# Substitutions in a minibinder against an Immunity protein 45 domain-containing protein

The target is an Immunity protein 45 domain-containing protein from Pseudomonadota.

Target sequence: MNNAMKLVNYPSKALVHGTVLRLPGQWPYEELVDFMVFDMPGGDRSNGLMVSSGHKAGLILVLLPQDSELKEVRGLSTQWVIDNWEKWIYPECNINDVHVIGSYIATPIE

Starting binder sequence: SSEAIKKRALRRLLSDAKQVLRDAENGEISEEQTKEKFRKLVERAKEIGASEEFVKKLQEIPDKHAGNPDVMRKLVLQLLGEL

In silico complex, binder last:
């Protein structure tokens, strides 16, 4: 059902498209907010994070520079995201509080 | 409704503003490029029909905090929350 692991302990070198980062948010986001890794075709920046939960869902959080790309796969370098979290992504949350949810977690049926 | 369309357009505008300021904070664009991009955002807010208060607050961000992209970003987030 749920497969959350701290980002700083995440074993894969890549955060592939569709990967969700779940973290404590600050207003104007909810107390728990999701950012999803997504593909942005057509520009110099192929990857970004979008808000994927709450009232602000669907807004692009940030488009990340080419250095963030793991060239062997479609996704972000995990280490780059960890190292650049504060400068590029969301300094309002400590990197050690970020969890990886490998893919969409569907609403439980039962 | 006209207000719902305006609010959605302003939300997108503020997302673009945040990207500009992230780029500025990380040295991807110059201070002069930041000012020009922000001037265009203010003109876009006027074209959308944003309130005088919104436009004033948006304009004051670069006017008062040039050179401080982190502060400017936080103020943009504050505007987003007020929508």
């Amino acid at each position: 059902m749920n497969n959350a692991m701290k980002l700083v302990n995440y074993p894969s070198k890549a955060l592939v498209h569709g990967t969700v980062l779940r973290l404590p948010g600050q207003w104007p986001y909810e107390e728990l907010v999701d950012f999803m890794v997504f593909d942005m075709p057509g520009g110099d920046r192929s990857n970004g994070l979008m808000v994927s939960s709450g009232h602000k869902a669907g807004l692009i959080l940030v488009l990340l520079p080419q250095d963030s790309e793991l060239k062997e796969v479609r996704g972000l370098s995990t280490q780059w995201v960890i190292d650049n979290w504060e400068k590029w992504i969301y300094p309002e949350c400590n990197i050690n509080d970020v969890h990886v949810i490998g893919s969409y977690i569907a609403t439980p049926i039962e | 409704s006209s207000e719902a369309i305006k609010k959605r357009a302003l939300r997108r505008l503020l997302s673009d503003a945040k990207q500009v300021l992230r780029d500025a904070e990380n040295g991807e664009i110059s201070e002069e490029q930041t000012k020009e991009k922000f001037r265009k955002l203010v003109e876009r807010a006027k074209e959308i029909g944003a309130s005088e208060e919104f436009v004033k607050k948006l304009q004051e961000i670069p006017d008062k905090h040039a050179g401080n992209p982190d502060v400017m970003r936080k103020l943009v987030l504050q505007l987003l929350g007020e929508l």

Every structure and change in binding described here is computed rather than measured.

## Asn26Gln, Arg73Leu and Leu80Met

Are the binder substitutions Asn26Gln, Arg73Leu and Leu80Met together favourable or unfavourable for binding?

They are predicted to be strongly unfavourable. In the starting binder, Asn26 hydrogen-bonds to target Trp88 and the backbone of target Lys87, Arg73 forms a salt bridge with target Glu92, and Leu80 rests against target Pro28, Lys56 and Leu59. The variant cannot be placed reliably on the target, so its contacts are unknown, and no single substitution can be blamed. The starting design stays.

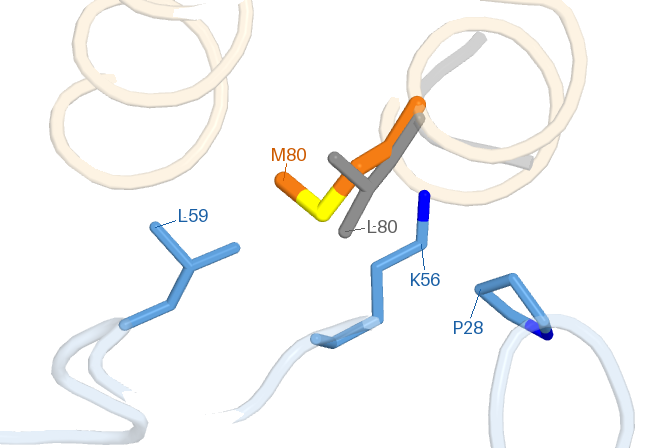
Leu80Met, overlaid on the earlier pose, with the old side chain in grey, the new one in orange and target Pro28, Lys56 and Leu59 in blue. Dashes in these pictures mark polar contacts in a single prediction; a bond that most other predictions lack is treated as absent in the text.

## Arg11Glu

Does Arg11Glu leave the binder binding better or worse than the best design so far?

Far better, by prediction. Arg11, in binder helix 1, hydrogen-bonds to the backbone of target His55 but holds its positive charge near target Lys56. Glutamate gives up that bond, keeps the contact with target Leu59 and forms a salt bridge with Lys56. Turning repulsion into attraction probably explains the gain. Glu11 is carried forward.

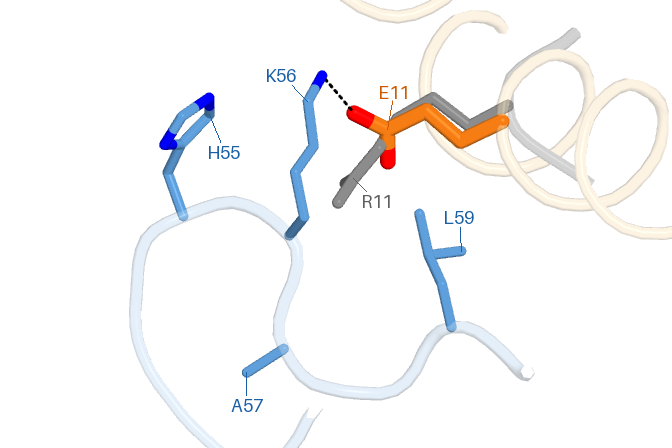
Arg11Glu beside target His55, Lys56, Ala57 and Leu59.

## Glu28Asp

How does Glu28Asp affect the binder's recognition of the target?

Predicted recognition suffers greatly. Glu28, in a binder loop, pairs with target Arg45 and lies against target Trp88. Aspartate, one methylene shorter, keeps the salt bridge but loses the tryptophan contact, which suggests that charge alone is not enough here. Glu28 stays.

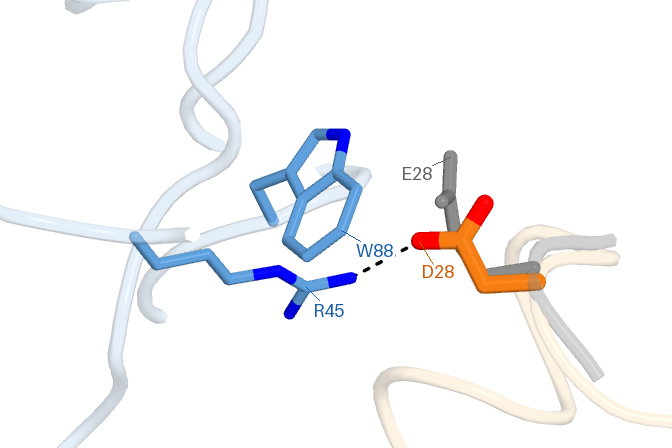
Glu28Asp with target Arg45 and Trp88.

## Glu25Lys

Is Glu25Lys likely to make the binder stickier toward the target?

Yes, it is predicted to be stickier. Glu25, in binder helix 1, has no lasting contact with the target, whereas lysine lies against target Lys87, plausibly through the hydrocarbon part of its side chain. Binder Arg22 also trades hydrogen bonds to the target backbone at Trp88 and Ile89 for one at Lys87 and gains contact with target Val62, so some of the benefit may be indirect. Lys25 is carried forward.

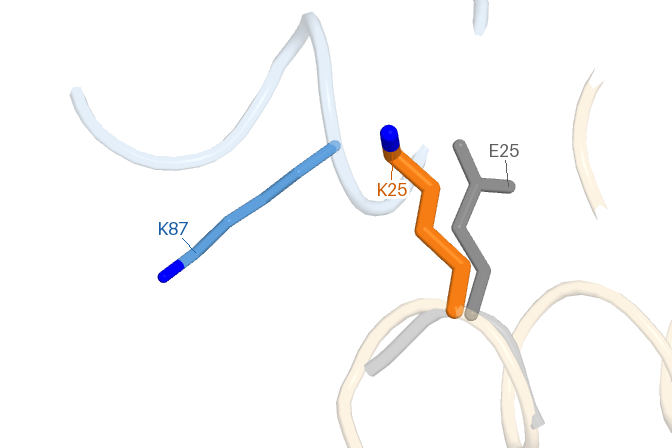
Glu25Lys next to target Lys87.

## Leu80Ala

What is the call on Leu80Ala: keep, cut or indifferent?

Cut, because predicted binding worsens. Leu80, in binder helix 4, nestles against target Pro28 and Lys56. Alanine preserves the hydrogen bond from the binder's backbone to Lys56 but loses both packing contacts, so the larger nonpolar side chain appears to contribute.

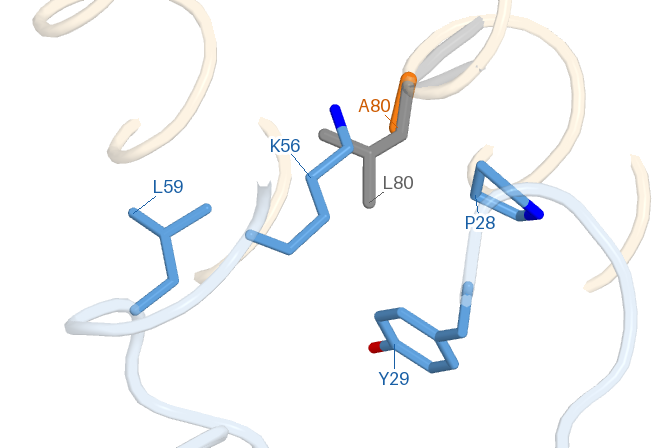
Leu80Ala among target Pro28, Tyr29, Lys56 and Leu59.

## Asp23Glu

Does the Asp23Glu variant represent an improvement in binding?

No, predicted binding is about the same. Asp23, in binder helix 1, forms a salt bridge with target Arg45. The longer glutamate keeps that bridge and adds packing against the same arginine, with no evident benefit. Asp23 stays.

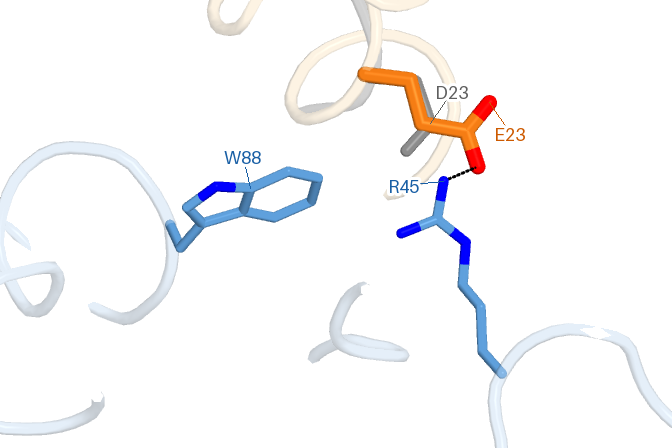
Asp23Glu with target Arg45 and Trp88.

## Gly81Ala

Is Gly81Ala favourable or unfavourable for binding?

The prediction is highly unfavourable. Gly81, in binder helix 4, only grazes target Trp27 and Pro28, and alanine presses against both. Meanwhile, binder Arg8 loses contact with target Leu59, and binder Arg22 lets go of target Val62 and Lys87, though other contacts form. There may be too little room for even a methyl group without disturbing the fit elsewhere. Gly81 stays.

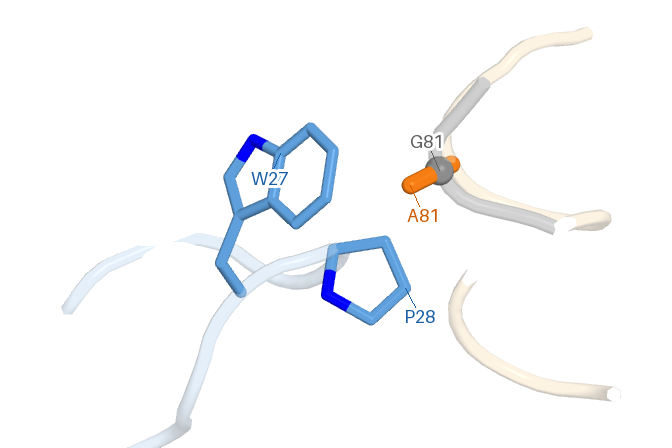
Gly81Ala facing target Trp27 and Pro28.

## Ser15Glu

With Ser15Glu, is binding better or worse than in the best design so far?

It is computed to be far worse. Ser15, in binder helix 1, hydrogen-bonds to the backbone of target Ile60. Glutamate also bonds there and adds packing against target Leu59 and Ile60, but the salt bridge between binder Glu28 and target Arg45 disappears. A larger, charged group may be costly to bury here and may shift the binder. Ser15 stays.

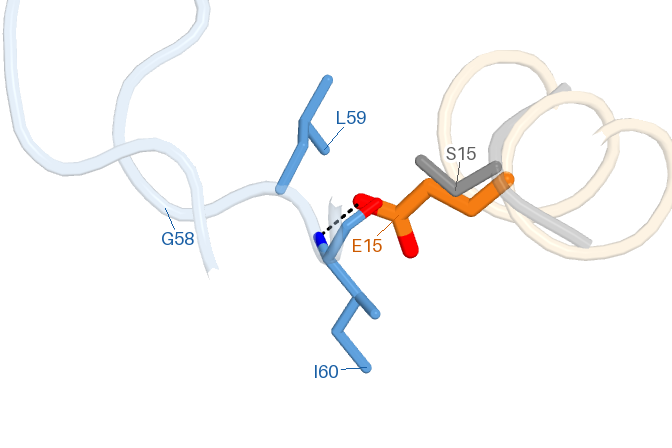
Ser15Glu alongside target Gly58, Leu59 and Ile60.

## Arg22Ala, Leu77Phe and Gly81Pro

What do Arg22Ala, Leu77Phe and Gly81Pro together do to recognition of the target?

Recognition is predicted to suffer badly. Binder Ala22 still touches target Trp88 but lacks the arginine's contacts with target Val62 and Lys87. In binder helix 4, Phe77 reaches target Tyr29 as well as Pro28, and Pro81 presses on target Trp27 and Pro28, while Leu80 loses its packing against Pro28 and its hydrogen bond to target Lys56. Proline may distort the helix, although this trial does not isolate it. None of the three is kept.

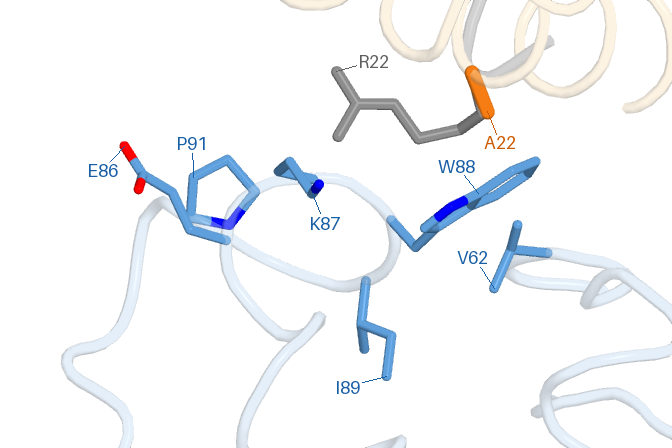
Arg22Ala with target residues including Val62, Lys87 and Trp88.

## Glu11Asp, Arg12Val and Arg22Val

Are Glu11Asp, Arg12Val and Arg22Val likely to make the binder stickier?

Yes, it is expected to be stickier. All three sit in binder helix 1. Asp11 keeps the salt bridge to target Lys56, and Val12, like the arginine before it, only brushes target Leu59. Val22 stays against target Trp88 but gives up target Val62 and Lys87. Binder Lys18 and Lys25 gain hydrogen bonds to the target backbone at Leu61 and Glu86, respectively. Shorter side chains may let the helix settle better, but the credit belongs to the set, and all three are carried forward.

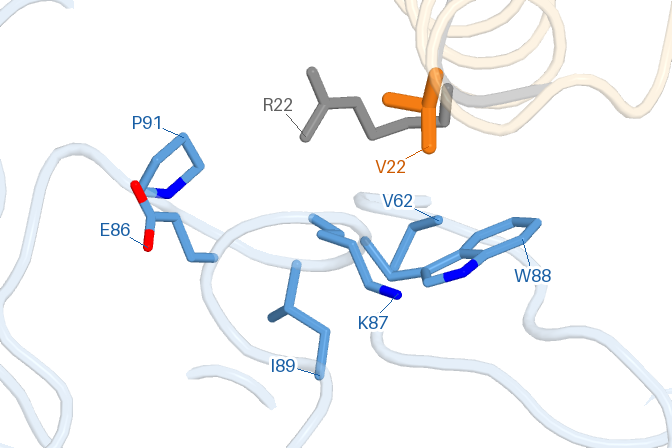
Arg22Val with target residues including Val62, Glu86, Lys87 and Trp88.

## Asp23Glu alongside Asp11, Val12 and Val22

Does Asp23Glu improve binding in this changed background?

No, it is a large predicted regression. Binder Asp23 pairs with target Arg45, but this time glutamate finds no stable partner. Binder Asp11 also loses its salt bridge to target Lys56 and meets target Ile60 instead, while binder Arg8 loses target Ala57 and Leu59. The same substitution looks neutral in the earlier trial, so its effect seems to depend on the rest of the helix. Asp23 stays.

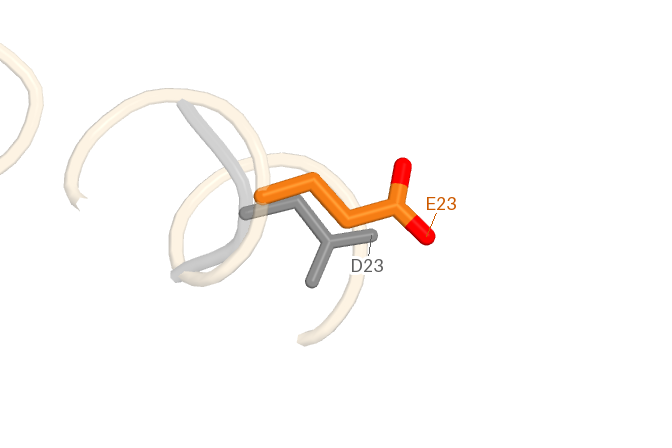
Asp23Glu, with the earlier binder overlaid on the new pose and no target residue near enough to draw.

## Asn26Leu, Arg73Phe and Gly81Leu

Should Asn26Leu, Arg73Phe and Gly81Leu be kept or cut, or do they make no difference?

Cut, as predicted binding falls steeply. The variant has no dependable modelled position, so its contacts cannot be described. Chemically, the new nonpolar side chains cannot reproduce binder Asn26's hydrogen bonds to target Lys87 and Trp88 or binder Arg73's salt bridge to target Glu92. Leucine also adds bulk at binder position 81, where even alanine fares poorly. Any of these could contribute.

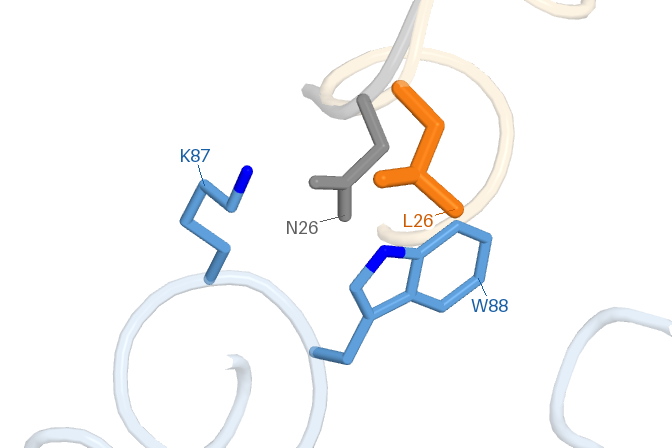
Asn26Leu, overlaid on the earlier pose, with target Lys87 and Trp88.

## Val22Met, Lys25Pro and Asn26Val

Is the combination of Val22Met, Lys25Pro and Asn26Val favourable or unfavourable?

It is very unfavourable for predicted binding. Binder Met22 touches target Trp88 as valine does, but binder Pro25 loses the lysine's contacts with target Glu86 and Lys87. Binder Val26 retains only packing against Trp88, without the asparagine's hydrogen bonds. The missing bonds and a proline within helix 1 are both plausible causes. None of the three is kept.

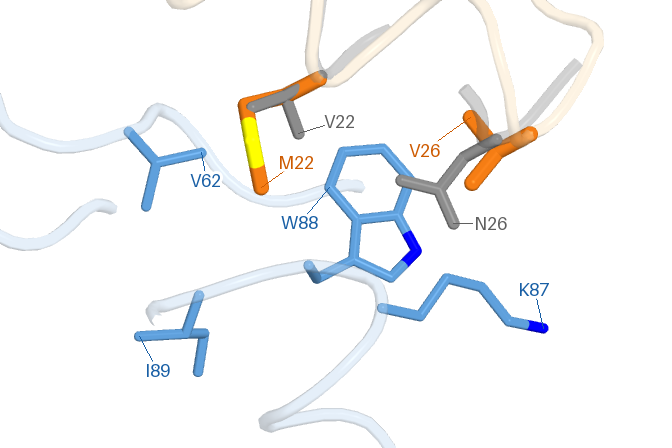
Val22Met and Asn26Val with target Val62, Lys87, Trp88 and Ile89.

## Asp23Tyr, Asn26Glu and Leu83Arg

Do Asp23Tyr, Asn26Glu and Leu83Arg leave binding better or worse than in the best design so far?

Much worse, according to the prediction. Binder Tyr23 lies against target Arg45 without the aspartate's salt bridge. Binder Glu26 pairs with that arginine instead but loses the asparagine's hydrogen bonds to target Lys87 and Trp88. At the binder's end, residue 83 only skims target Lys56 either way. The new salt bridge apparently does not make up for the losses, and the set is dropped.

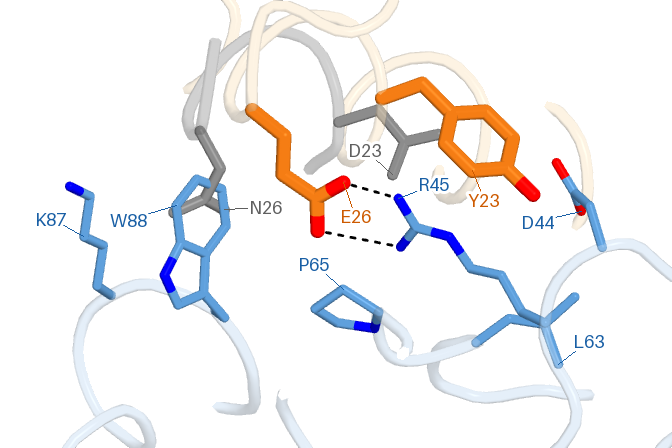
Asn26Glu and Asp23Tyr with target residues including Arg45, Lys87 and Trp88.

## Lys7Asp

What effect does Lys7Asp have on how well the binder recognises the target?

Predicted recognition is essentially the same. Neither lysine nor aspartate at this position in binder helix 1 makes a persistent contact with the target. Reversing a charge probably does little without a partner in reach. Lys7 stays.

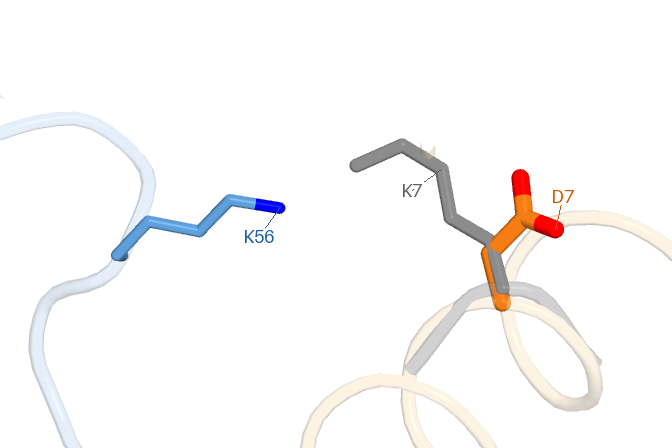
Lys7Asp shown with target Lys56.

## Asn26Tyr

Is Asn26Tyr likely to make the binder stickier toward the target?

No, it is predicted to be far less sticky. Tyrosine still rests against target Lys87 and Trp88 but lacks the asparagine's hydrogen bonds to them. Binder Gln19, Lys25 and Glu28 also lose contacts with target Val62, Glu86 and Trp88, respectively. As a lone substitution, this is the clearest sign that the site prefers a compact hydrogen-bonding side chain. Asn26 stays.

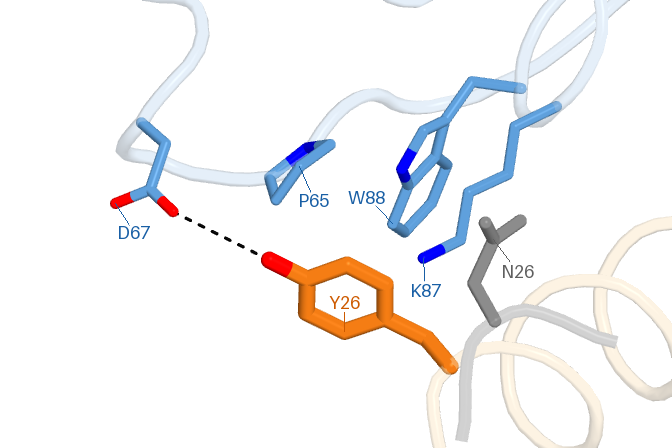
Asn26Tyr with target Pro65, Asp67, Lys87 and Trp88.

## Which design ranks highest?

The best design overall differs from the start by Arg11Asp, Arg12Val, Arg22Val and Glu25Lys. It is predicted to bind far better than the start, and its interface is modelled with confidence.

Its sequence: SSEAIKKRALDVLLSDAKQVLVDAKNGEISEEQTKEKFRKLVERAKEIGASEEFVKKLQEIPDKHAGNPDVMRKLVLQLLGEL

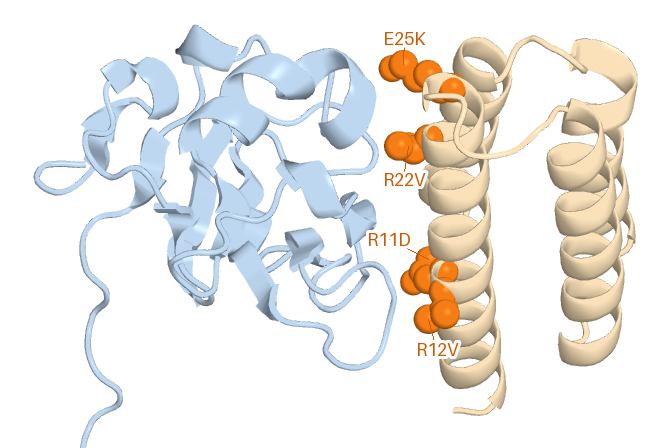
The whole final complex, with the target in pale blue, the binder in pale orange and the side chains that differ from the start as orange spheres.

## What does this target want from a binder?

Along binder helix 1, the predictions favour an acidic residue at position 11, opposite target Lys56, and a small polar serine at 15. Binder Arg8, Ser15, Lys18 and Gln19 hydrogen-bond to the target backbone between Ala57 and Leu63, though of these only Ser15 is tested.

Around target Lys87 and Trp88, they favour lysine at binder position 25 and asparagine at 26, with valine at 22 as part of a successful combination. Target Arg45 pairs with binder Asp23 and Glu28, and the latter seems to need its full length to reach Trp88.

In binder helix 4, the predictions favour leucine at 80 and glycine at 81, both near target Pro28. Binder Arg73 supplies a salt bridge to target Glu92, although it is never changed alone.

They disfavour a positive charge at binder position 11, added bulk at 15 or 81, and loss of the hydrogen bonds at 26. Helical prolines appear only in combinations that fare poorly. Extra packing does not guarantee better predicted binding, and a substitution that is harmless in one background can be costly in another.